We start with a nanobody of 117 residues that has yet to find its seat: the prediction cannot place it on the target with any confidence. That target is a DNA binding HTH domain-containing protein from a Planctomycetota bacterium.

Here is the target: MAAIIKNADIPVTKEEFNRAYTRVKIAYRKHKGNKIQMAKDLGISYHSVLQALRVYEKLGKKISLNKIPKSKS

And here is the starting nanobody: QVQLQESGGGLVEAGGSLRLSCLGSGLIVFIESMGWFRQAPGKEREFVASISLSSGSTNYADSVKGRFTISRDNAKNTVYLQMSSLKPEDTAVYYCAGTLLTGRRVWGQGTQVTVSS

Predicted starting complex, target first:
């Protein structure tokens, strides 16, 4: 009964990626990195939050609470 | 990569009840809402019900209001369709659908529901 559906492997578009990244980043900062609260906010499982964060880190877009201040502006 | 897997279909007598399940897996973070469509033989696929994953807001086709209830278990990435007071005209293949943030849809393989008189 467990059939893997090929359309579930369809690559997301750059727009879809960016929208999801923005949602995850906002939730991460809103909840100060609390992944259980992020999961509740996003409406997905805790495991799915971990998976999303890992994907973004592998792509060089790691999400963090602290940013290096921009001193000149 | 997003995967949707339906279960719970079958044969049921008119007036009966059935609960469909849709398990979402993979990068579900891209899904804004999940829902159900159905397709009877010779007909176009039609909307049944949907639920927003973030807000929990639901929407139903007029033909199923009061008889079907969509719900979610976010911890399991699972959406349910509780069907009650089933009628022969509810007979169809029921498809789980995930709607991406752009409006594009990802589909499951479908589960047959047959309501006998």
């Amino acid at each position: 009964m467990a059939a893997i559906i090929k359309n579930a492997d369809i690559p997301v578009t750059k727009e879809e990626f960016n929208r999801a990244y923005t949602r995850v980043k906002i939730a991460y900062r809103k909840h100060k990195g609390n992944k259980i609260q992020m999961a509740k906010d996003l409406g997905i499982s805790y495991h799915s939050v971990l998976q999303a964060l890992r994907v973004y880190e592998k792509l060089g877009k790691k999400i963090s609470l602290n940013k290096i201040p921009k001193s000149k502006s | 990569q997003v995967q949707l897997q339906e279960s719970g279909g079958g044969l049921v007598e008119a007036g009966g009840s059935l609960r469909l399940s849709c398990l979402g897996s993979g990068l579900i973070v891209f899904i804004e809402s999940m829902g159900w469509f159905r397709q009877a033989p010779g007909k176009e696929r039609e909307f049944v019900a949907s639920i927003s994953l973030s807000s929990g807001s639901t929407n139903y086709a007029d033909s199923v209001k009061g008889r079907f209830t969509i719900s979610r278990d976010n911890a399991k990435n699972t959406v349910y369709l509780q069907m009650s007071s089933l009628k022969p005209e509810d007979t169809a293949v029921y498809y789980c659908a995930g709607t991406l943030l752009t409006g594009r849809r990802v589909w499951g393989q479908g589960t047959q529901v047959t309501v006998s008189s």

Nothing here is measured in a lab; every structure and every outcome is computed. Residues are numbered sequentially along each chain, with no antibody numbering scheme. We compare each mutant with the best design so far, which we call the parent.

## Mutant 1: I28L

We begin in CDR1 with I28L, and predicted affinity is about the same. The new leucine only brushes the target's Ile44 and Ser48, and the unplaced parent offers no reliable contacts for comparison. Moving a branch on a hydrophobic side chain is a small chemical step, and we keep the starting design.

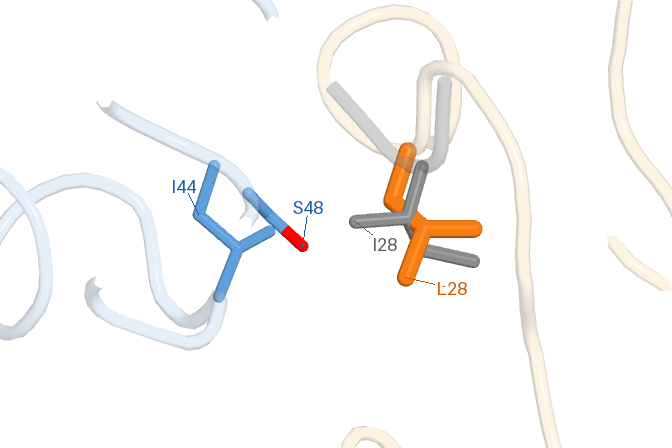
I28L is shown with the old side chain in gray, the new one in orange, and target residues Ile44 and Ser48 in blue. Each close-up shows one of several predicted models, with close polar atoms joined by dashes; the text counts only contacts that most of the models share.

## Mutant 2: L100Y

L100Y, in CDR3, gives a predicted gain. Where the parent has no settled position, the tyrosine now rests against the target's Val12, in a loop, and Glu16, in a helix. A broad ring with a polar tip plausibly suits this partly greasy, partly charged surface. This mutant becomes the parent.

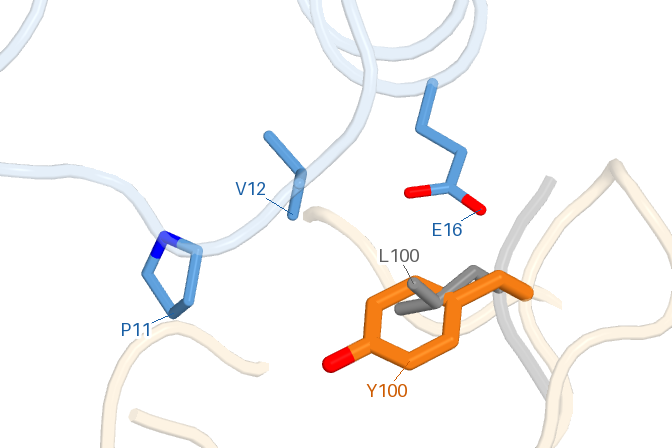
L100Y is shown with target residues Pro11, Val12 and Glu16.

## Mutant 3: S54D

Over in CDR2, S54D comes out level in the prediction. The serine grazes the target's Arg23, Asp41, Leu42 and Gly43, while the aspartate makes a salt bridge to that arginine. This looks attractive, but an ion pair may only repay the cost of stripping water from its charges. We keep the serine.

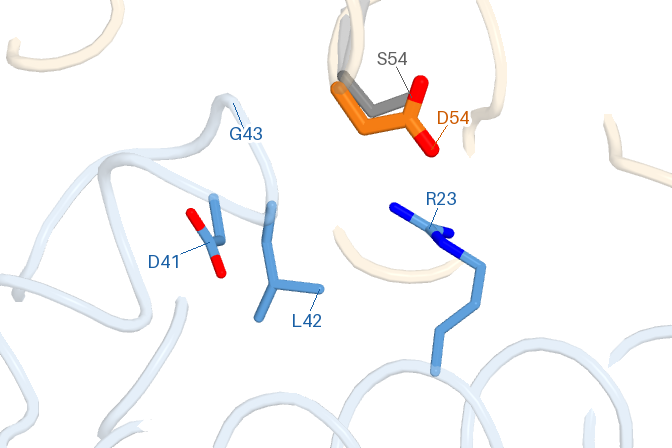
S54D is shown with target residues Arg23, Asp41, Leu42 and Gly43.

## Mutant 4: L27S

The CDR1 substitution L27S brings a large predicted loss. The leucine lies against Gln51 on a target helix, and with serine the nanobody can no longer be placed reliably. A small polar group presumably cannot supply the packing surface that helps seat this loop. The leucine stays.

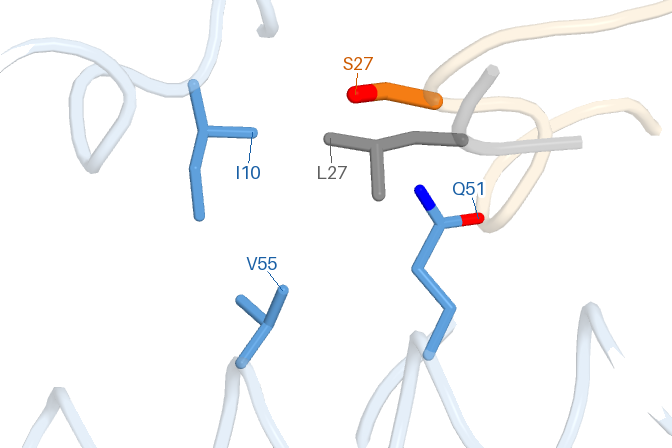
L27S is laid onto the parent's pose, with target residues Ile10, Gln51 and Val55.

## Mutant 5: Y100I

Back in CDR3, Y100I is predicted to bind worse. We give up the ring's contact with the target's Val12 and Glu16, and the placement becomes uncertain again. Both leucine and isoleucine now trail tyrosine, which suggests that hydrophobicity alone is not enough. We keep the tyrosine, without knowing whether its ring or its hydroxyl matters more.

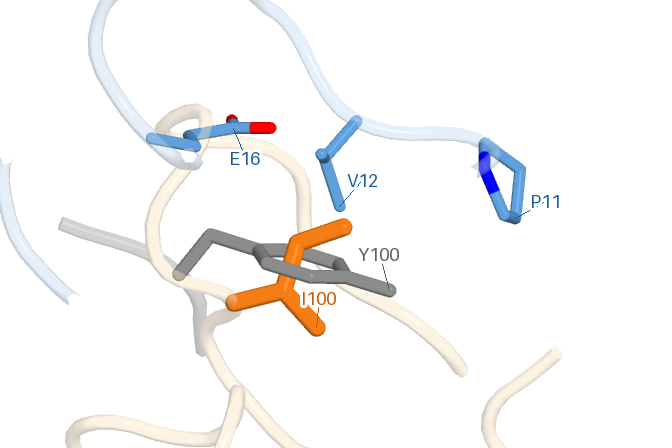
Y100I is overlaid on the parent's pose, with target residues Pro11, Val12 and Glu16.

## Mutant 6: T102Y

Two residues along, T102Y comes out far behind in the prediction. The threonine nestles against the target's Glu15 and Glu16 and hydrogen bonds to the latter; the tyrosine mutant has no dependable binding position. The ring may simply be too bulky and rigid this close to the helix, so the threonine stays.

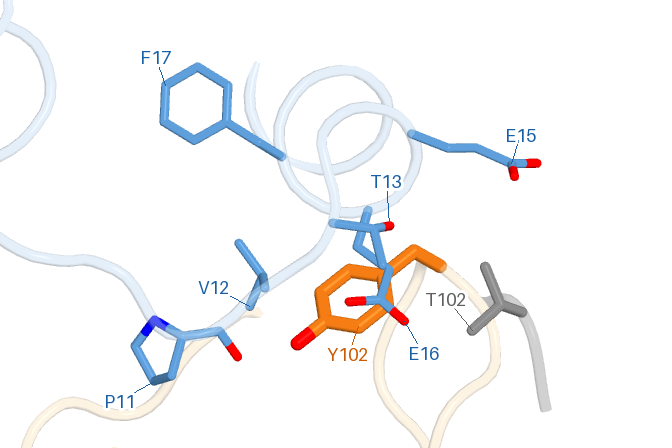
T102Y is laid onto the parent's pose, with target residues including Thr13, Glu15 and Glu16.

## Mutant 7: L101A

With L101A, also in CDR3, predicted affinity is much higher. Leucine and alanine both lie against the target's Arg19, but now the binder's Glu32 packs against that arginine too. One reading is that trimming the side chain makes room for CDR1 and CDR3 to close around it. Our new parent carries L100Y+L101A.

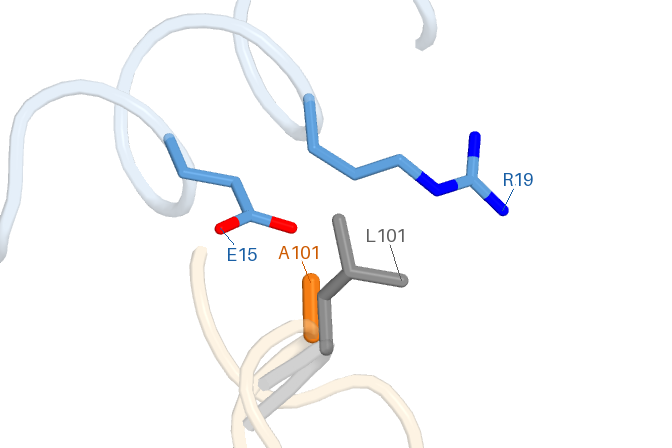
L101A is shown with target residues Glu15 and Arg19.

## Mutant 8: G26E

G26E, in CDR1, is predicted to bind far worse. The glycine hardly reaches the target's Gln51, whereas the glutamate packs against both Gln51 and His47 and hydrogen bonds to the histidine. But look next door: the binder's Leu27 loses its hold on target Gln51. The new contacts may come at the expense of a loop shape that glycine allows. We keep the glycine.

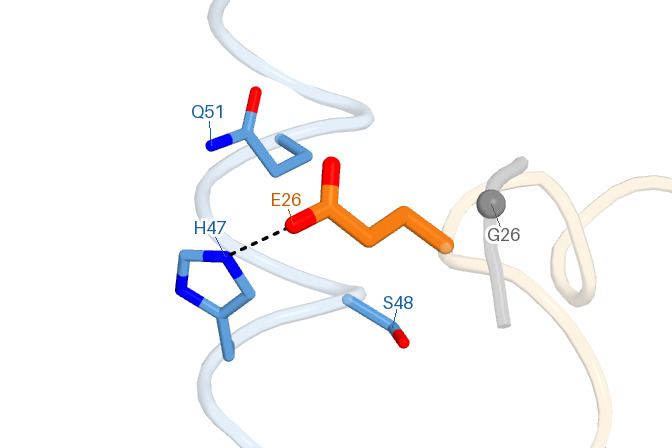
G26E is shown with target residues His47, Ser48 and Gln51.

## Mutant 9: I28V

I28V leaves predicted affinity essentially unchanged. The isoleucine skims the target's Ile44 and Ser48, and the shorter valine actually settles against Ile44. That closer hydrophobic contact apparently adds little, and the parent stands.

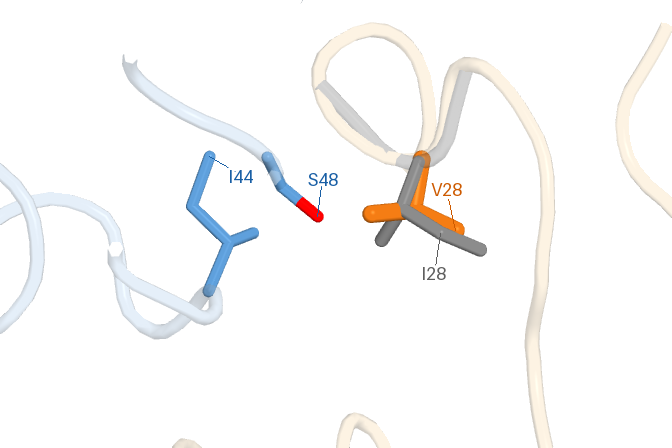
I28V is shown with target residues Ile44 and Ser48.

## Mutant 10: E32R

Now a charge reversal in CDR1, E32R, and the prediction is about even. The glutamate forms salt bridges with the target's Arg19 and Arg23 and packs against Arg19. The arginine puts positive charge near both, yet it packs against Arg23, and the binder's Ala101 gains a backbone hydrogen bond to target Arg19. These contacts may offset the repulsion. We retain the glutamate, though its salt bridges seem replaceable.

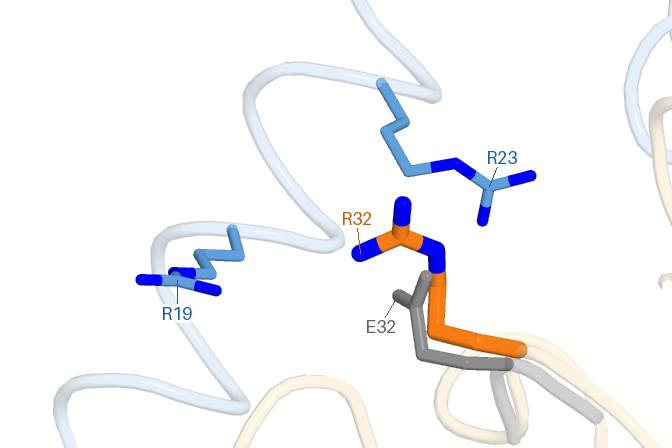
E32R is shown with target residues Arg19 and Arg23.

## Mutant 11: F30S

F30S, in the same loop, produces a large predicted loss. The phenylalanine covers a hydrophobic patch made of the target's Ile10, Val12, Phe17 and Ala20; serine scarcely reaches Ala20.

The neighbors shift as well. The binder's Leu27 and Val29 pick up target Ala52 and Val24, respectively, while its Glu32 loses packing with target Arg19 and the salt bridge to Arg23. The ring appears to anchor the whole loop, and we keep it.

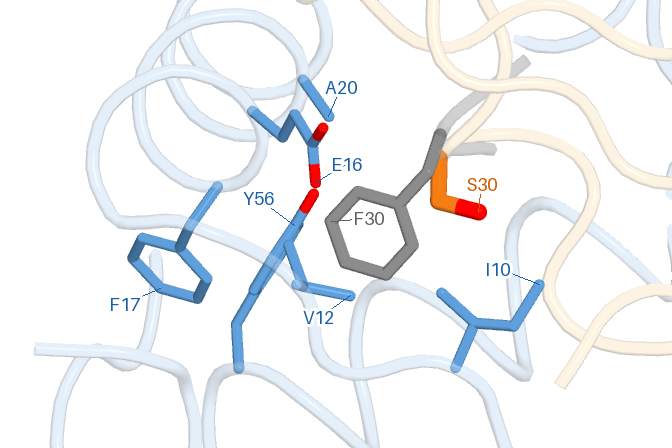
F30S is shown with target residues including Ile10, Val12, Phe17 and Ala20.

## Mutant 12: L53Y

For L53Y, in CDR2, predicted affinity is lower. The leucine makes only glancing contact with the target's Leu42, Gly43 and Ile44, and the tyrosine does the same with the first two. Such faint contacts don't explain the result. The parent is unchanged.

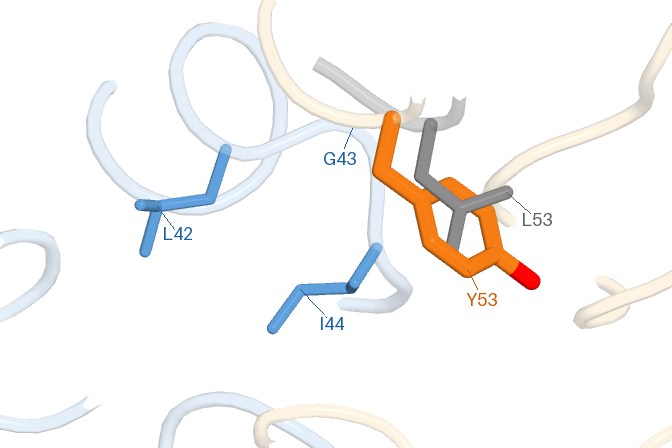
L53Y is shown with target residues Leu42, Gly43 and Ile44.

## Mutant 13: T102S

Returning to CDR3, T102S is predicted to bind about as well as the parent. Serine gives up the packing against target Glu15 but preserves both the packing and the hydrogen bond with Glu16. A small hydroxyl group suits a carboxylate partner, and threonine's extra methyl seems dispensable. The substitution is not carried forward.

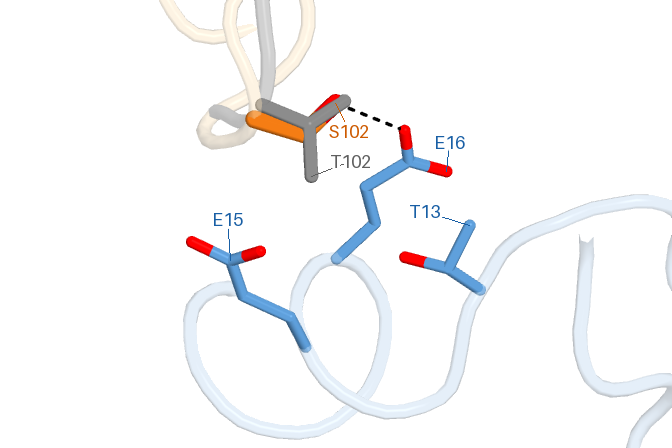
T102S is shown with target residues Thr13, Glu15 and Glu16.

## Mutant 14: L27S

L27S comes up again, now with the binder's Ala101 in place, and it falls behind in the prediction. This time the nanobody stays seated, but packing against the target's Gln51 gives way to a faint touch on Ile10. The penalty is smaller than before, perhaps because the rest of this interface holds together better. We still keep the leucine.

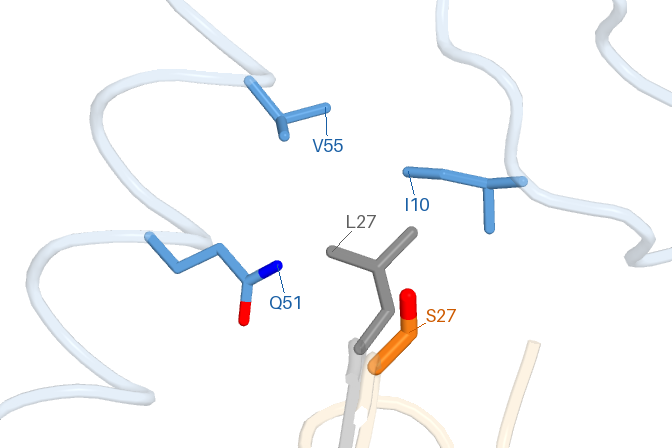
L27S is shown with target residues Ile10, Gln51 and Val55.

## Mutant 15: F30L

F30L is a predicted loss. Of the target patch under the phenylalanine, leucine packs against only Val12. We also see the rearrangement we saw with serine: the binder's Leu27 and Val29 find target Ala52 and Val24, and its Glu32 loses the same arginine contacts. Staying hydrophobic seems to soften the blow, but spanning the patch probably takes the larger ring. Phenylalanine remains.

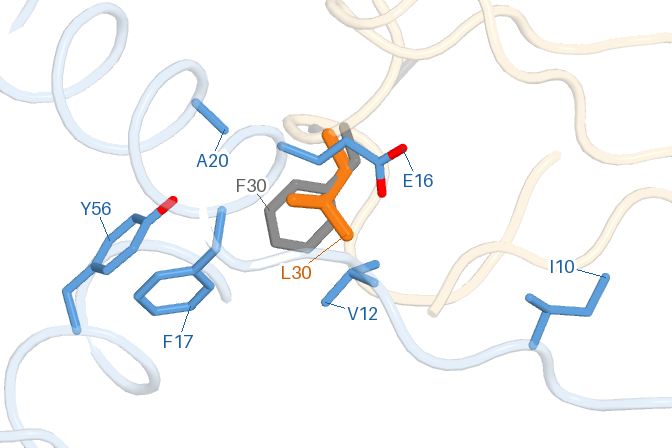
F30L is shown with target residues including Ile10, Val12, Phe17 and Ala20.

## Mutant 16: V29F

One position earlier in CDR1, V29F comes out ahead in the prediction. The valine contacts the target's Ile44 and Ala52. Phenylalanine spreads across Gln51, Ala52, Val55 and Tyr56 on a target helix, and it makes a backbone hydrogen bond to target Arg23. The binder's Glu32 now packs against that arginine too. The ring likely covers a largely nonpolar face that valine is too short to span. This becomes the parent.

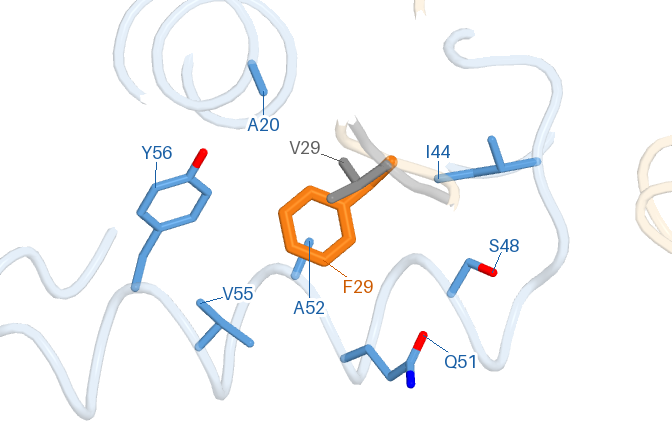
V29F is shown with target residues including Ile44, Gln51, Ala52, Val55 and Tyr56.

## Mutant 17: T102R

T102R makes no real difference to predicted affinity. The threonine's packing and hydrogen bond with target Glu16 are traded for a salt bridge to Glu15, which both side chains lie against. Meanwhile the binder's Ala101 takes up contact with target Glu16. So length alone seems tolerable here: arginine can bend and complement the acidic surface in ways that tyrosine cannot. We stay with threonine.

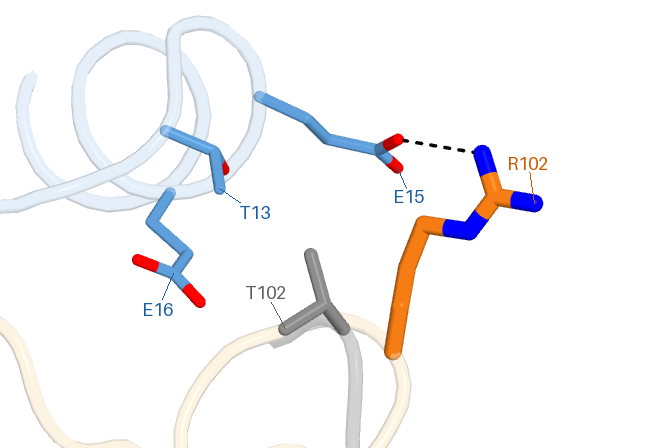
T102R is shown with target residues Thr13, Glu15 and Glu16.

## Mutant 18: I28V

I28V, now beside the binder's Phe29, ties with the parent in the prediction. This time it is isoleucine that rests on the target's Ile44, while valine only grazes Ile44, Ser48 and Gln51. Gaining this contact earlier and losing it now both change little, so it probably carries little weight. The isoleucine stays.

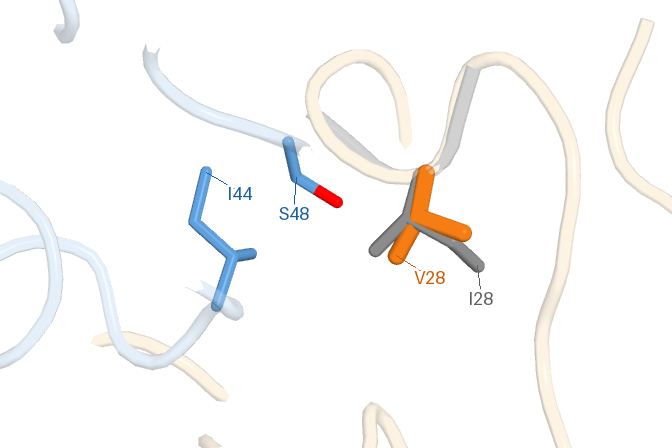
I28V is shown with target residues Ile44 and Ser48.

## What this target wants

The best design overall is V29F+L100Y+L101A. It is predicted to bind far better than the start, and its modelled interface is confident.

Here is its sequence: QVQLQESGGGLVEAGGSLRLSCLGSGLIFFIESMGWFRQAPGKEREFVASISLSSGSTNYADSVKGRFTISRDNAKNTVYLQMSSLKPEDTAVYYCAGTYATGRRVWGQGTQVTVSS

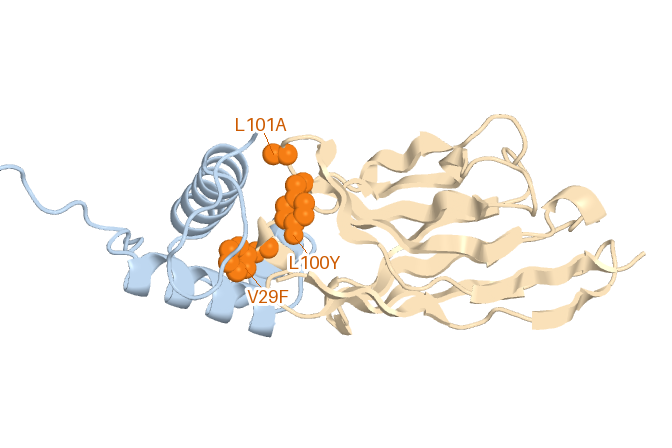
The whole final complex is shown with the target in pale blue, the binder in pale orange, and the side chains of V29F+L100Y+L101A as orange spheres.

So what do the predictions favor? In the binder's CDR1, they favor two aromatic rings: Phe30 on the target's patch of Ile10, Val12, Phe17 and Ala20, and Phe29 on the target helix from Gln51 to Tyr56. Beside them, the binder's Leu27 supplies hydrophobic packing, and its Gly26 is best left small. The binder's Glu32 pairs with the target's Arg19 and Arg23, although arginine does about as well there.

In CDR3, they favor tyrosine at 100, a small alanine at 101, and a polar partner for the target's glutamates at 102, whether threonine, serine or arginine. The framework joins in too, through positions no mutant tests. Its Gln1 meets target Pro11, its Asn74 and Asn77 hydrogen bond to target Ser45, and its Arg104 forms a salt bridge with target Glu16.

The predictions argue against shrinking binder positions 27 or 30, against glutamate at 26, against leucine or isoleucine at 100, and against tyrosine at 53 or 102. They are indifferent to aliphatic swaps at 28 and to an added salt bridge at 54. Above all, they favor aromatic rings at 29, 30 and 100, with little bulk at 101.